# Designing a minibinder for an aminoglycoside phosphotransferase domain protein

The target is a fungal protein from the leotiomyceta that contains an aminoglycoside phosphotransferase domain, and the sequence here may be just one domain of it. The site is a strand near the start of its chain, together with neighbouring loops and a helix.

Target sequence: MEGKEPVYIYVMDRIHGISYLDFILAHNSRISENSGTFSSWRRILLTDIARFFALPWNAPQTVTHPYRDGLHHQYEKELGLLLTSLPPRFCRFIQESLDSLLVILSLPMVLLHKDFGVCNIMVNETSFNLTGVIDWAEAEIAPFGLNLHSLQRFISKFHLERGWIRYNDYFILEEIFWTTFRNEAGELDDETIRVVKLARGMGLLLSCGFTSRLANEPVPAPIQDDENGAYNMLVWMGY

Starting binder, 77 residues: MRRATVEQIGDTWVIRGDPEDLPDRAAIAAALRALADRLGGDPADWQVSVHRGKEVPVPRNAPPIPAEVEREFDIEF

Structure prediction before any mutation:
Amino acid sequence: MEGKEPVYIYVMDRIHGISYLDFILAHNSRISENSGTFSSWRRILLTDIARFFALPWNAPQTVTHPYRDGLHHQYEKELGLLLTSLPPRFCRFIQESLDSLLVILSLPMVLLHKDFGVCNIMVNETSFNLTGVIDWAEAEIAPFGLNLHSLQRFISKFHLERGWIRYNDYFILEEIFWTTFRNEAGELDDETIRVVKLARGMGLLLSCGFTSRLANEPVPAPIQDDENGAYNMLVWMGY
Amino acid sequence: MRRATVEQIGDTWVIRGDPEDLPDRAAIAAALRALADRLGGDPADWQVSVHRGKEVPVPRNAPPIPAEVEREFDIEF
């Protein structure tokens, strides 16, 4: 089979610092996660993360009509699958996403990092400032906001026995994110922010509502209709 | 002489070659040295990932625009 197994070597400048996860692990035995020291660090990082999210908002991408129609059909299909598969308590949230799909698709089309998590955020090992974001392998051009649910990973902590638990400064950090984002994105009106939050909710459904995403054949998550499923972020977020 | 195609896509360089020319770490290191010589750089300042038989979306360190091929050339190593 000619041409099989080409080798691809990807070369980028080294990002300095350590991962967010490594920073937490380096300090969590000595410094309480709800201490003033950690709160100060999280405020720095959330400011930087908000600036990071404002970058794609300010650099919208032009997409073809067929590309946009493809996303529309994909989202309708997947939300429809979730509507018939997830526990009844999610039906209102899924239907809200379906009903809002056209207005969500009117948001800027941007390059989204679709693996925005604790291993892919690099920080300065002393100051906790964001130094870079790695592993764009899952990135796609889509409506802004679909990956915002990932922010929860930096304002809450996952515990093996207890599931997701908010940090004590959770609401302060949310306020920092939105205030910084709005300042960097150019004074967005409340209606725009409402639509972005609808996109965030749809993104959570599309990401956490499935266990597997084989090409063109996603599998709905077997979510229990009780608190024992609290490890899934969709369940924890109370949708 | 072994050959590979190099493309610059945003802030990422992509070396693409046949498996016969890139069979092991030593061959990959030689290709990286050839790229560094061409660009006037040092491989120690790079982070590198290797994928065999699978092309993935171009990884990037910064988000603002989709990648386009900006430069393309061959290297020998």

All structures and binding effects here are computed, and only experiments could confirm them.

The binder's second and third strands flank target residues Val7 to Met12, pairing with them through backbone hydrogen bonds. A long binder loop follows the third strand. Substitutions are always in the binder, and each design is compared with the running best, initially the starting binder.

## The binder's loops and second strand

Q: Do Pro19Leu, Leu22Lys and Pro64Asp together bring about stronger binding than that of the running best?

A: No; predicted binding matches the reference, so they are set aside. Binder position 19 moves from target Glu5 to Val7 and Ile9, the pair that position 22 releases on becoming lysine. One leucine may be standing in for the other. Position 64 loses only a faint touch on target Gln61.

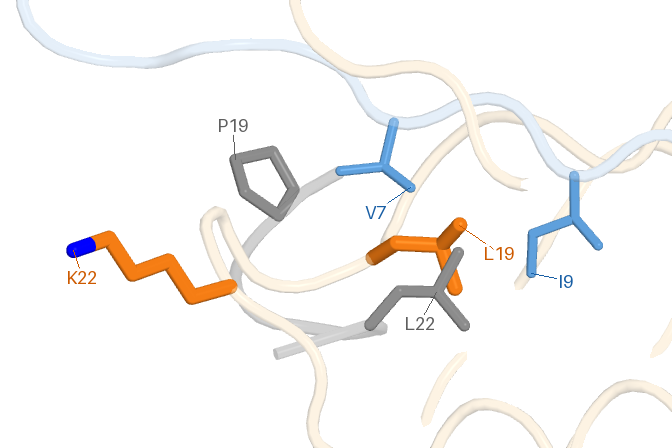
Pro19Leu and Leu22Lys near target Val7 and Ile9, with old side chains gray, new ones orange and target residues blue. Dashes in these pictures mark polar contacts in a single prediction; the text follows the consensus of the predictions, so the two can differ.

Q: Is it true that Pro64Met would leave binding to the target unaffected?

A: Yes, it is predicted to be essentially unaffected. Where proline only grazes target Gln61, methionine forms a backbone hydrogen bond to it and rests against target Leu55, Pro56 and Leu111. The contacts do not explain why this earns nothing, and the substitution is dropped.

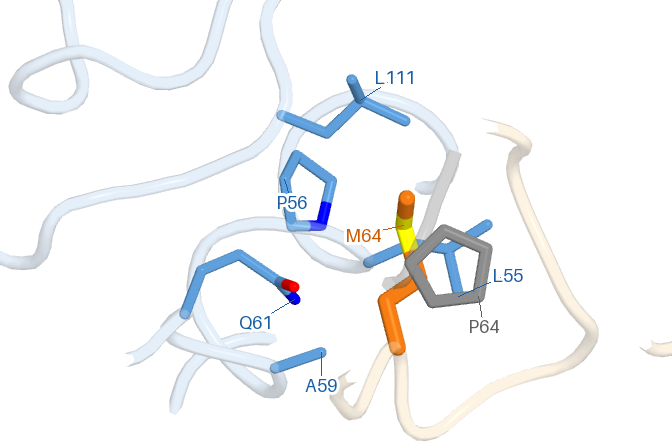
Pro64Met beside target Leu55, Pro56, Gln61 and Leu111.

Q: How would you describe the impact of Arg16Glu on binding?

A: Negligible, going by the prediction, so arginine stays. Glutamate keeps the second strand's contact with target Tyr8 and adds Pro6. Since reversing the charge matters so little, the hydrocarbon stem shared by both side chains probably does the packing.

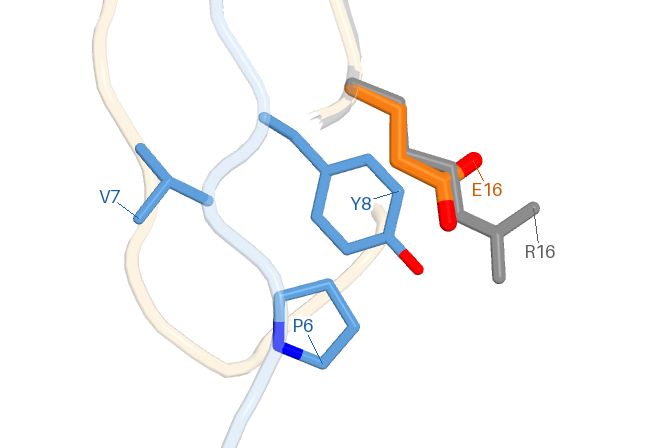
Arg16Glu beside target Pro6, Val7 and Tyr8.

Q: Do Ile28Asp, Arg60Ile and Asn61Gly strengthen binding?

A: No; computed binding stays level, and none is kept. In the binder's first helix, Asp28 still meets target Ile9. In the long loop, position 60 loses its backbone hydrogen bond to target Trp136, while position 61 loses its hold on target Ile15 and its bond to the Asp13 backbone. These loop contacts appear dispensable.

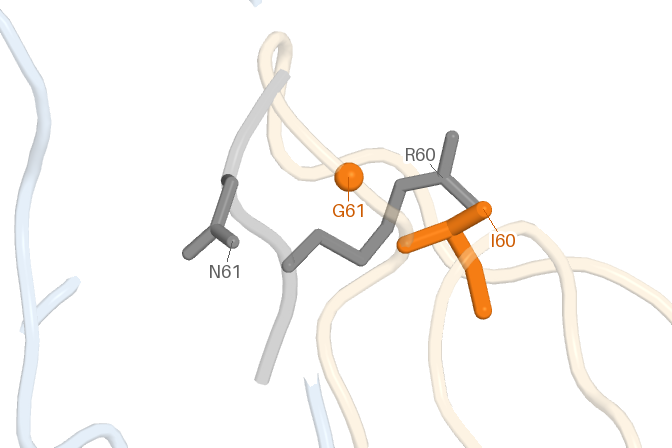
Arg60Ile and Asn61Gly, with no target residue close enough to draw.

## The long loop, the third strand and the binder's tail

Q: Would Ala44Val, Glu55Asp and Pro66Arg leave binding unaffected?

A: No, binding is predicted to drop, and the design is discarded. In the running best, these three loop residues respectively make a backbone hydrogen bond to target Arg14, lean on target Tyr8 and touch target Gln61. The variant cannot be placed reliably on the target, so its contacts are unknown and no single substitution can be blamed.

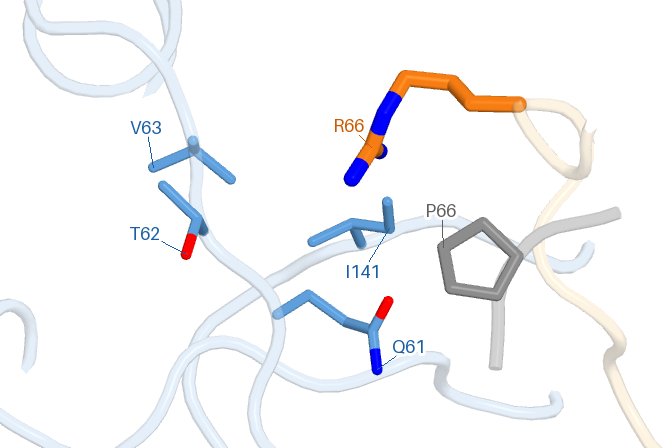
Pro66Arg laid onto the earlier design's pose, near target Gln61, Thr62, Val63 and Ile141.

Q: What impact does Phe77Trp have on binding?

A: Most likely a negligible one, by the computation. Neither aromatic ring at the end of the binder's fourth strand makes lasting contact with the target, so the extra bulk presumably has nothing to grip. Phenylalanine stays.

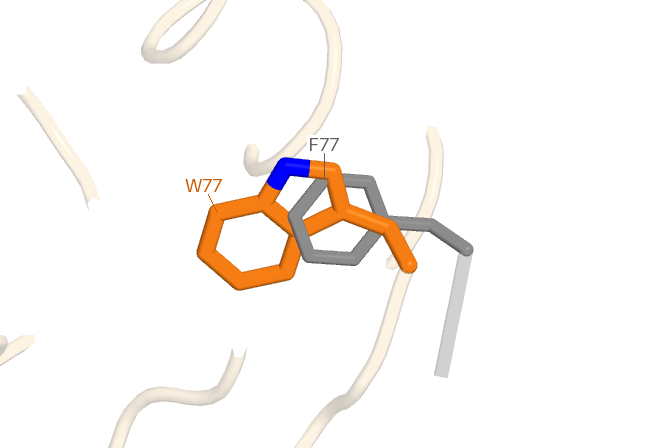
Phe77Trp, with no target residue close enough to draw.

Q: Does Glu55Leu give stronger binding than the running best?

A: No; predicted binding is comparable, and glutamate remains. Leucine keeps the long loop's contact with target Tyr8 and also reaches Tyr10. A nonpolar side chain suits these rings, yet the added contact brings no clear benefit.

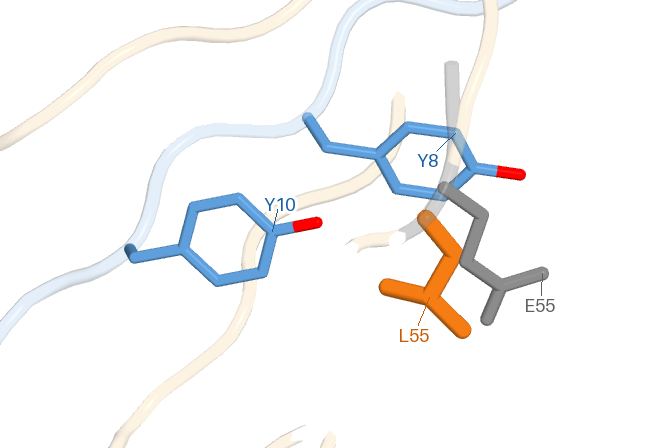
Glu55Leu beside target Tyr8 and Tyr10.

Q: Is it true that Trp46His, Ser49Ala and Val50Ile would leave binding as it is?

A: Yes, modelled binding hardly moves, and they are not adopted. All three lie in the third strand. His46 retains tryptophan's packing on target Val11 and backbone bond to Arg14, and adds Met12. Ala49 still pairs with target Tyr10, and Ile50 still covers target Ile9. The tolerance probably reflects intact backbone pairing.

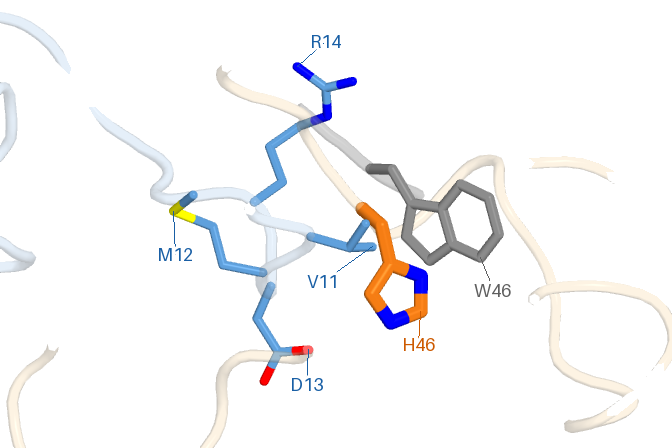
Trp46His beside target Val11, Met12, Asp13 and Arg14.

## The second strand and first helix

Q: How would you describe the impact of Ile15Phe, Arg16Trp and Leu32Lys?

A: Strongly negative, according to the prediction, and they are rejected. Beforehand, binder Ile15 both pairs with and packs against target Ile9, Arg16 lies on target Tyr8, and Leu32 in the helix brushes target Ile9 and Val11. Afterwards, no trustworthy binding arrangement emerges. Large rings may crowd the paired strands, or lysine may bring charge into a nonpolar pocket, but these effects cannot be separated.

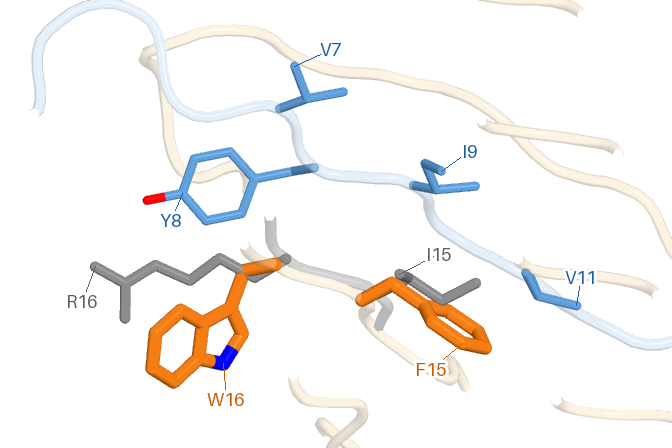
Ile15Phe and Arg16Trp laid onto the earlier design's pose, near target Val7, Tyr8, Ile9 and Val11.

Q: Does Thr12Val bring about stronger binding?

A: No; computed binding matches the running best, which keeps threonine. Both residues sit against target Tyr10 and Met12. They have nearly the same branched shape, suggesting that this second-strand position has no need of the hydroxyl.

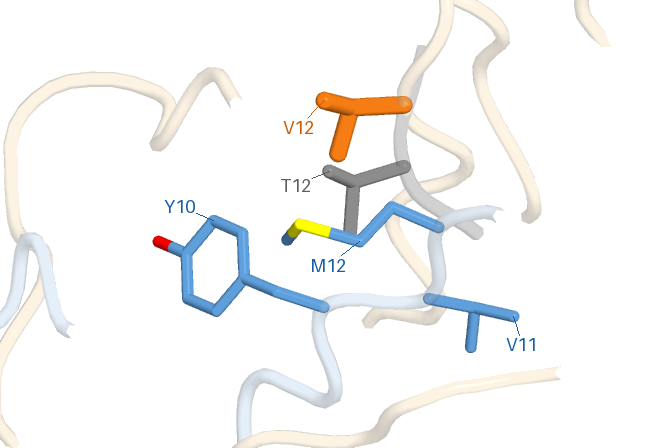
Thr12Val beside target Tyr10, Val11 and Met12.

Q: Would Arg16Met leave binding unaffected?

A: Yes, essentially, in the prediction, and it is not carried forward. Like glutamate earlier, methionine keeps target Tyr8 and adds Pro6. Positive, negative and neutral side chains thus fare alike here, consistent with packing that is indifferent to charge.

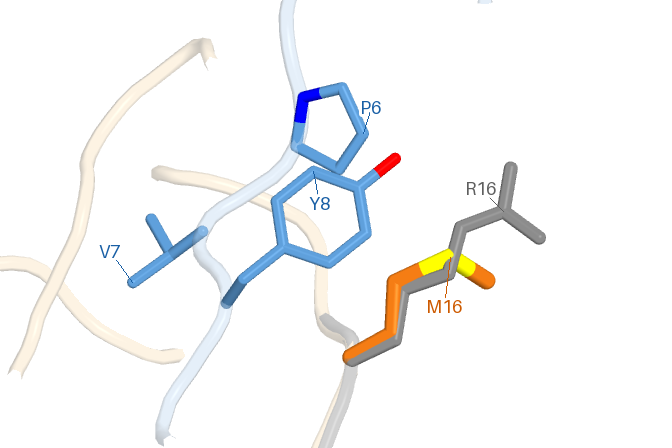
Arg16Met beside target Pro6, Val7 and Tyr8.

## The loops and strands around the target's edge

Q: How would you describe the impact of Val56Leu?

A: Positive, by the prediction, and this design becomes the running best. Valine in the long loop packs against target Tyr10. Leucine preserves the backbone hydrogen bond to that residue, but its side chain settles against target Leu111, Ala139, Glu140 and Ile141. Its longer reach probably lets it bury this largely nonpolar patch. Elsewhere, binder Gln47 and Ser49 gain target Ile134 and Trp136 respectively, while some contacts with target Arg14 disappear.

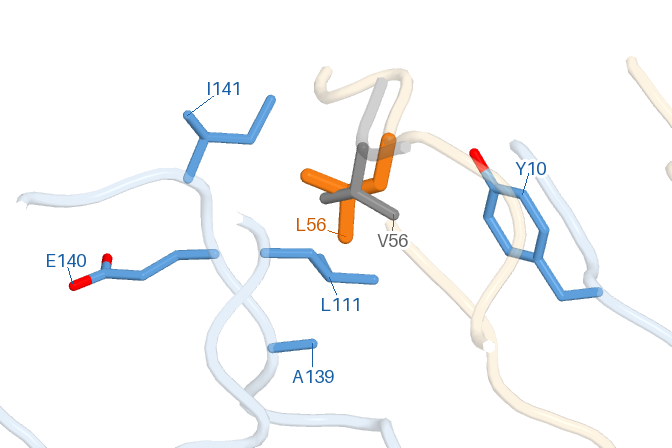
Val56Leu among target Tyr10, Leu111, Ala139, Glu140 and Ile141.

Q: Do Val14Gly, Pro19Leu and Leu22Glu strengthen binding beyond that of the running best?

A: No, predicted binding weakens sharply, so they are dropped. In the running best, binder Val14 rests on target Tyr10, Pro19 on target Lys4, and Leu22 on target Val7 and Ile9. The variant has no dependable placement. Pro19Leu was tolerated earlier alongside Leu22Lys, so suspicion leans toward glycine loosening the second strand or glutamate facing nonpolar residues, though neither is tested alone.

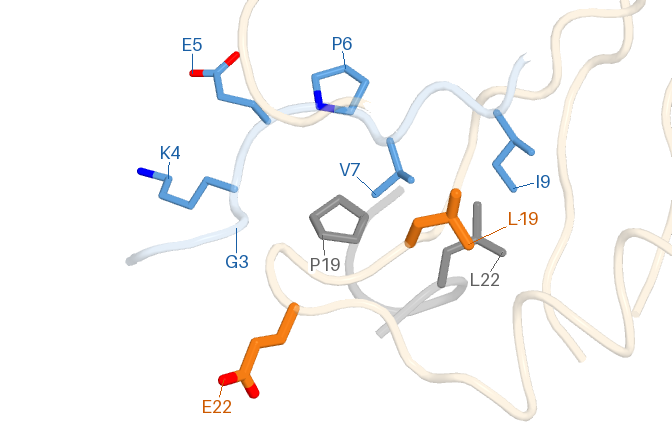
Pro19Leu and Leu22Glu laid onto the earlier design's pose, near target Lys4, Glu5, Val7 and Ile9.

Q: Is it true that Asp45Glu, Val50His and Arg52Leu would leave binding unaffected?

A: No, binding is expected to drop, and they are not kept. Binder Glu45 preserves the backbone pairing with target Arg14. In the third strand, His50 still meets target Ile9, while position 52 shifts from target Val7 to Glu5. Contacts from binder Ser49 to target Trp136 and binder Pro59 to target Met12 are among those lost. Polar histidine may suit Ile9 less than valine or isoleucine does, but the cause is not isolated.

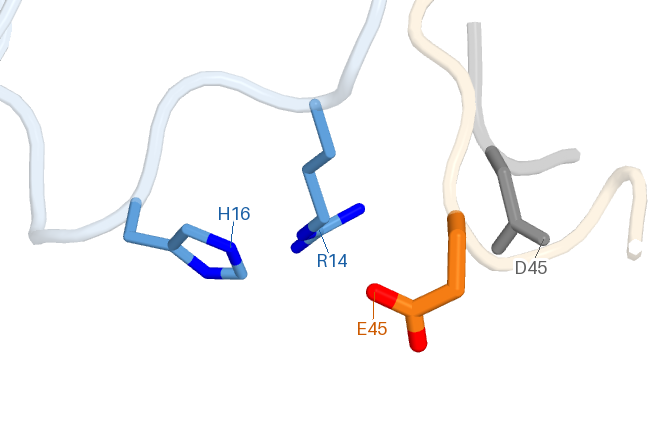
Asp45Glu beside target Arg14 and His16.

Q: What impact do Asn61Val, Pro64Gly and Ile65Thr have on binding?

A: A strongly positive one is predicted, and all three join the running best. Binder Asn61, which by now touches target Gly132 and hydrogen-bonds to the Val133 backbone, gives way to a valine that only skims target Leu55. Positions 64 and 65 have no persistent target contact before or after. These contacts do not explain the gain. The long loop may settle more easily against the target, but no one substitution can take the credit.

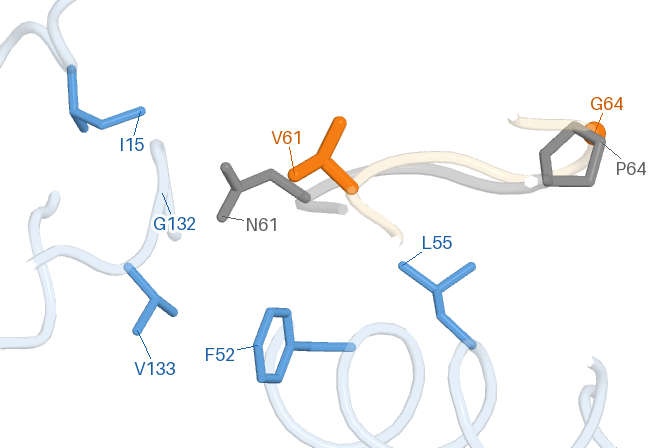
Asn61Val and Pro64Gly near target Ile15, Phe52, Leu55, Gly132 and Val133.

## The whole interface

The best design overall carries Val56Leu, Asn61Val, Pro64Gly and Ile65Thr. Its interface is modelled with confidence, and its predicted binding is far better than that of the starting binder.

Final sequence: MRRATVEQIGDTWVIRGDPEDLPDRAAIAAALRALADRLGGDPADWQVSVHRGKELPVPRVAPGTPAEVEREFDIEF

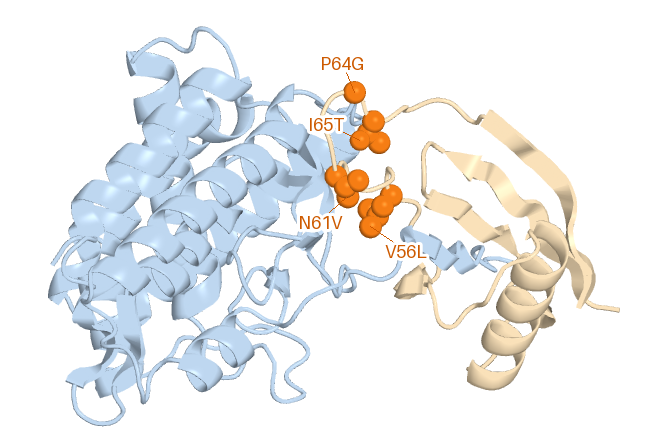
The final complex, with the target pale blue, the binder pale orange and side chains that differ from the start as orange spheres.

The predictions favor a binder that clasps the target's early strand from both sides, using the backbones of binder residues 13, 15 and 17 on one side and 47, 49 and 51 on the other. Nonpolar side chains at binder positions 15, 22, 28, 35, 46 and 50 cover target Val7, Ile9 and Val11, although some accept polar replacements. Positions 12, 16 and 55 allow some variety.

In the long loop, the predictions favor leucine at 56 against target Leu111 and Ala139, with binder Pro57 and Pro59 packing alongside. Val61, Gly64 and Thr65 are best kept as a set.

The combinations to avoid are those that put large rings or glycine into the second strand together with new charges near target Ile9. Histidine at 50 with leucine at 52 and glutamate at 45 also lowers predicted binding, as does the trio of Val44, Asp55 and Arg66. Extra contacts alone, as with Pro64Met and Glu55Leu, need not improve the prediction.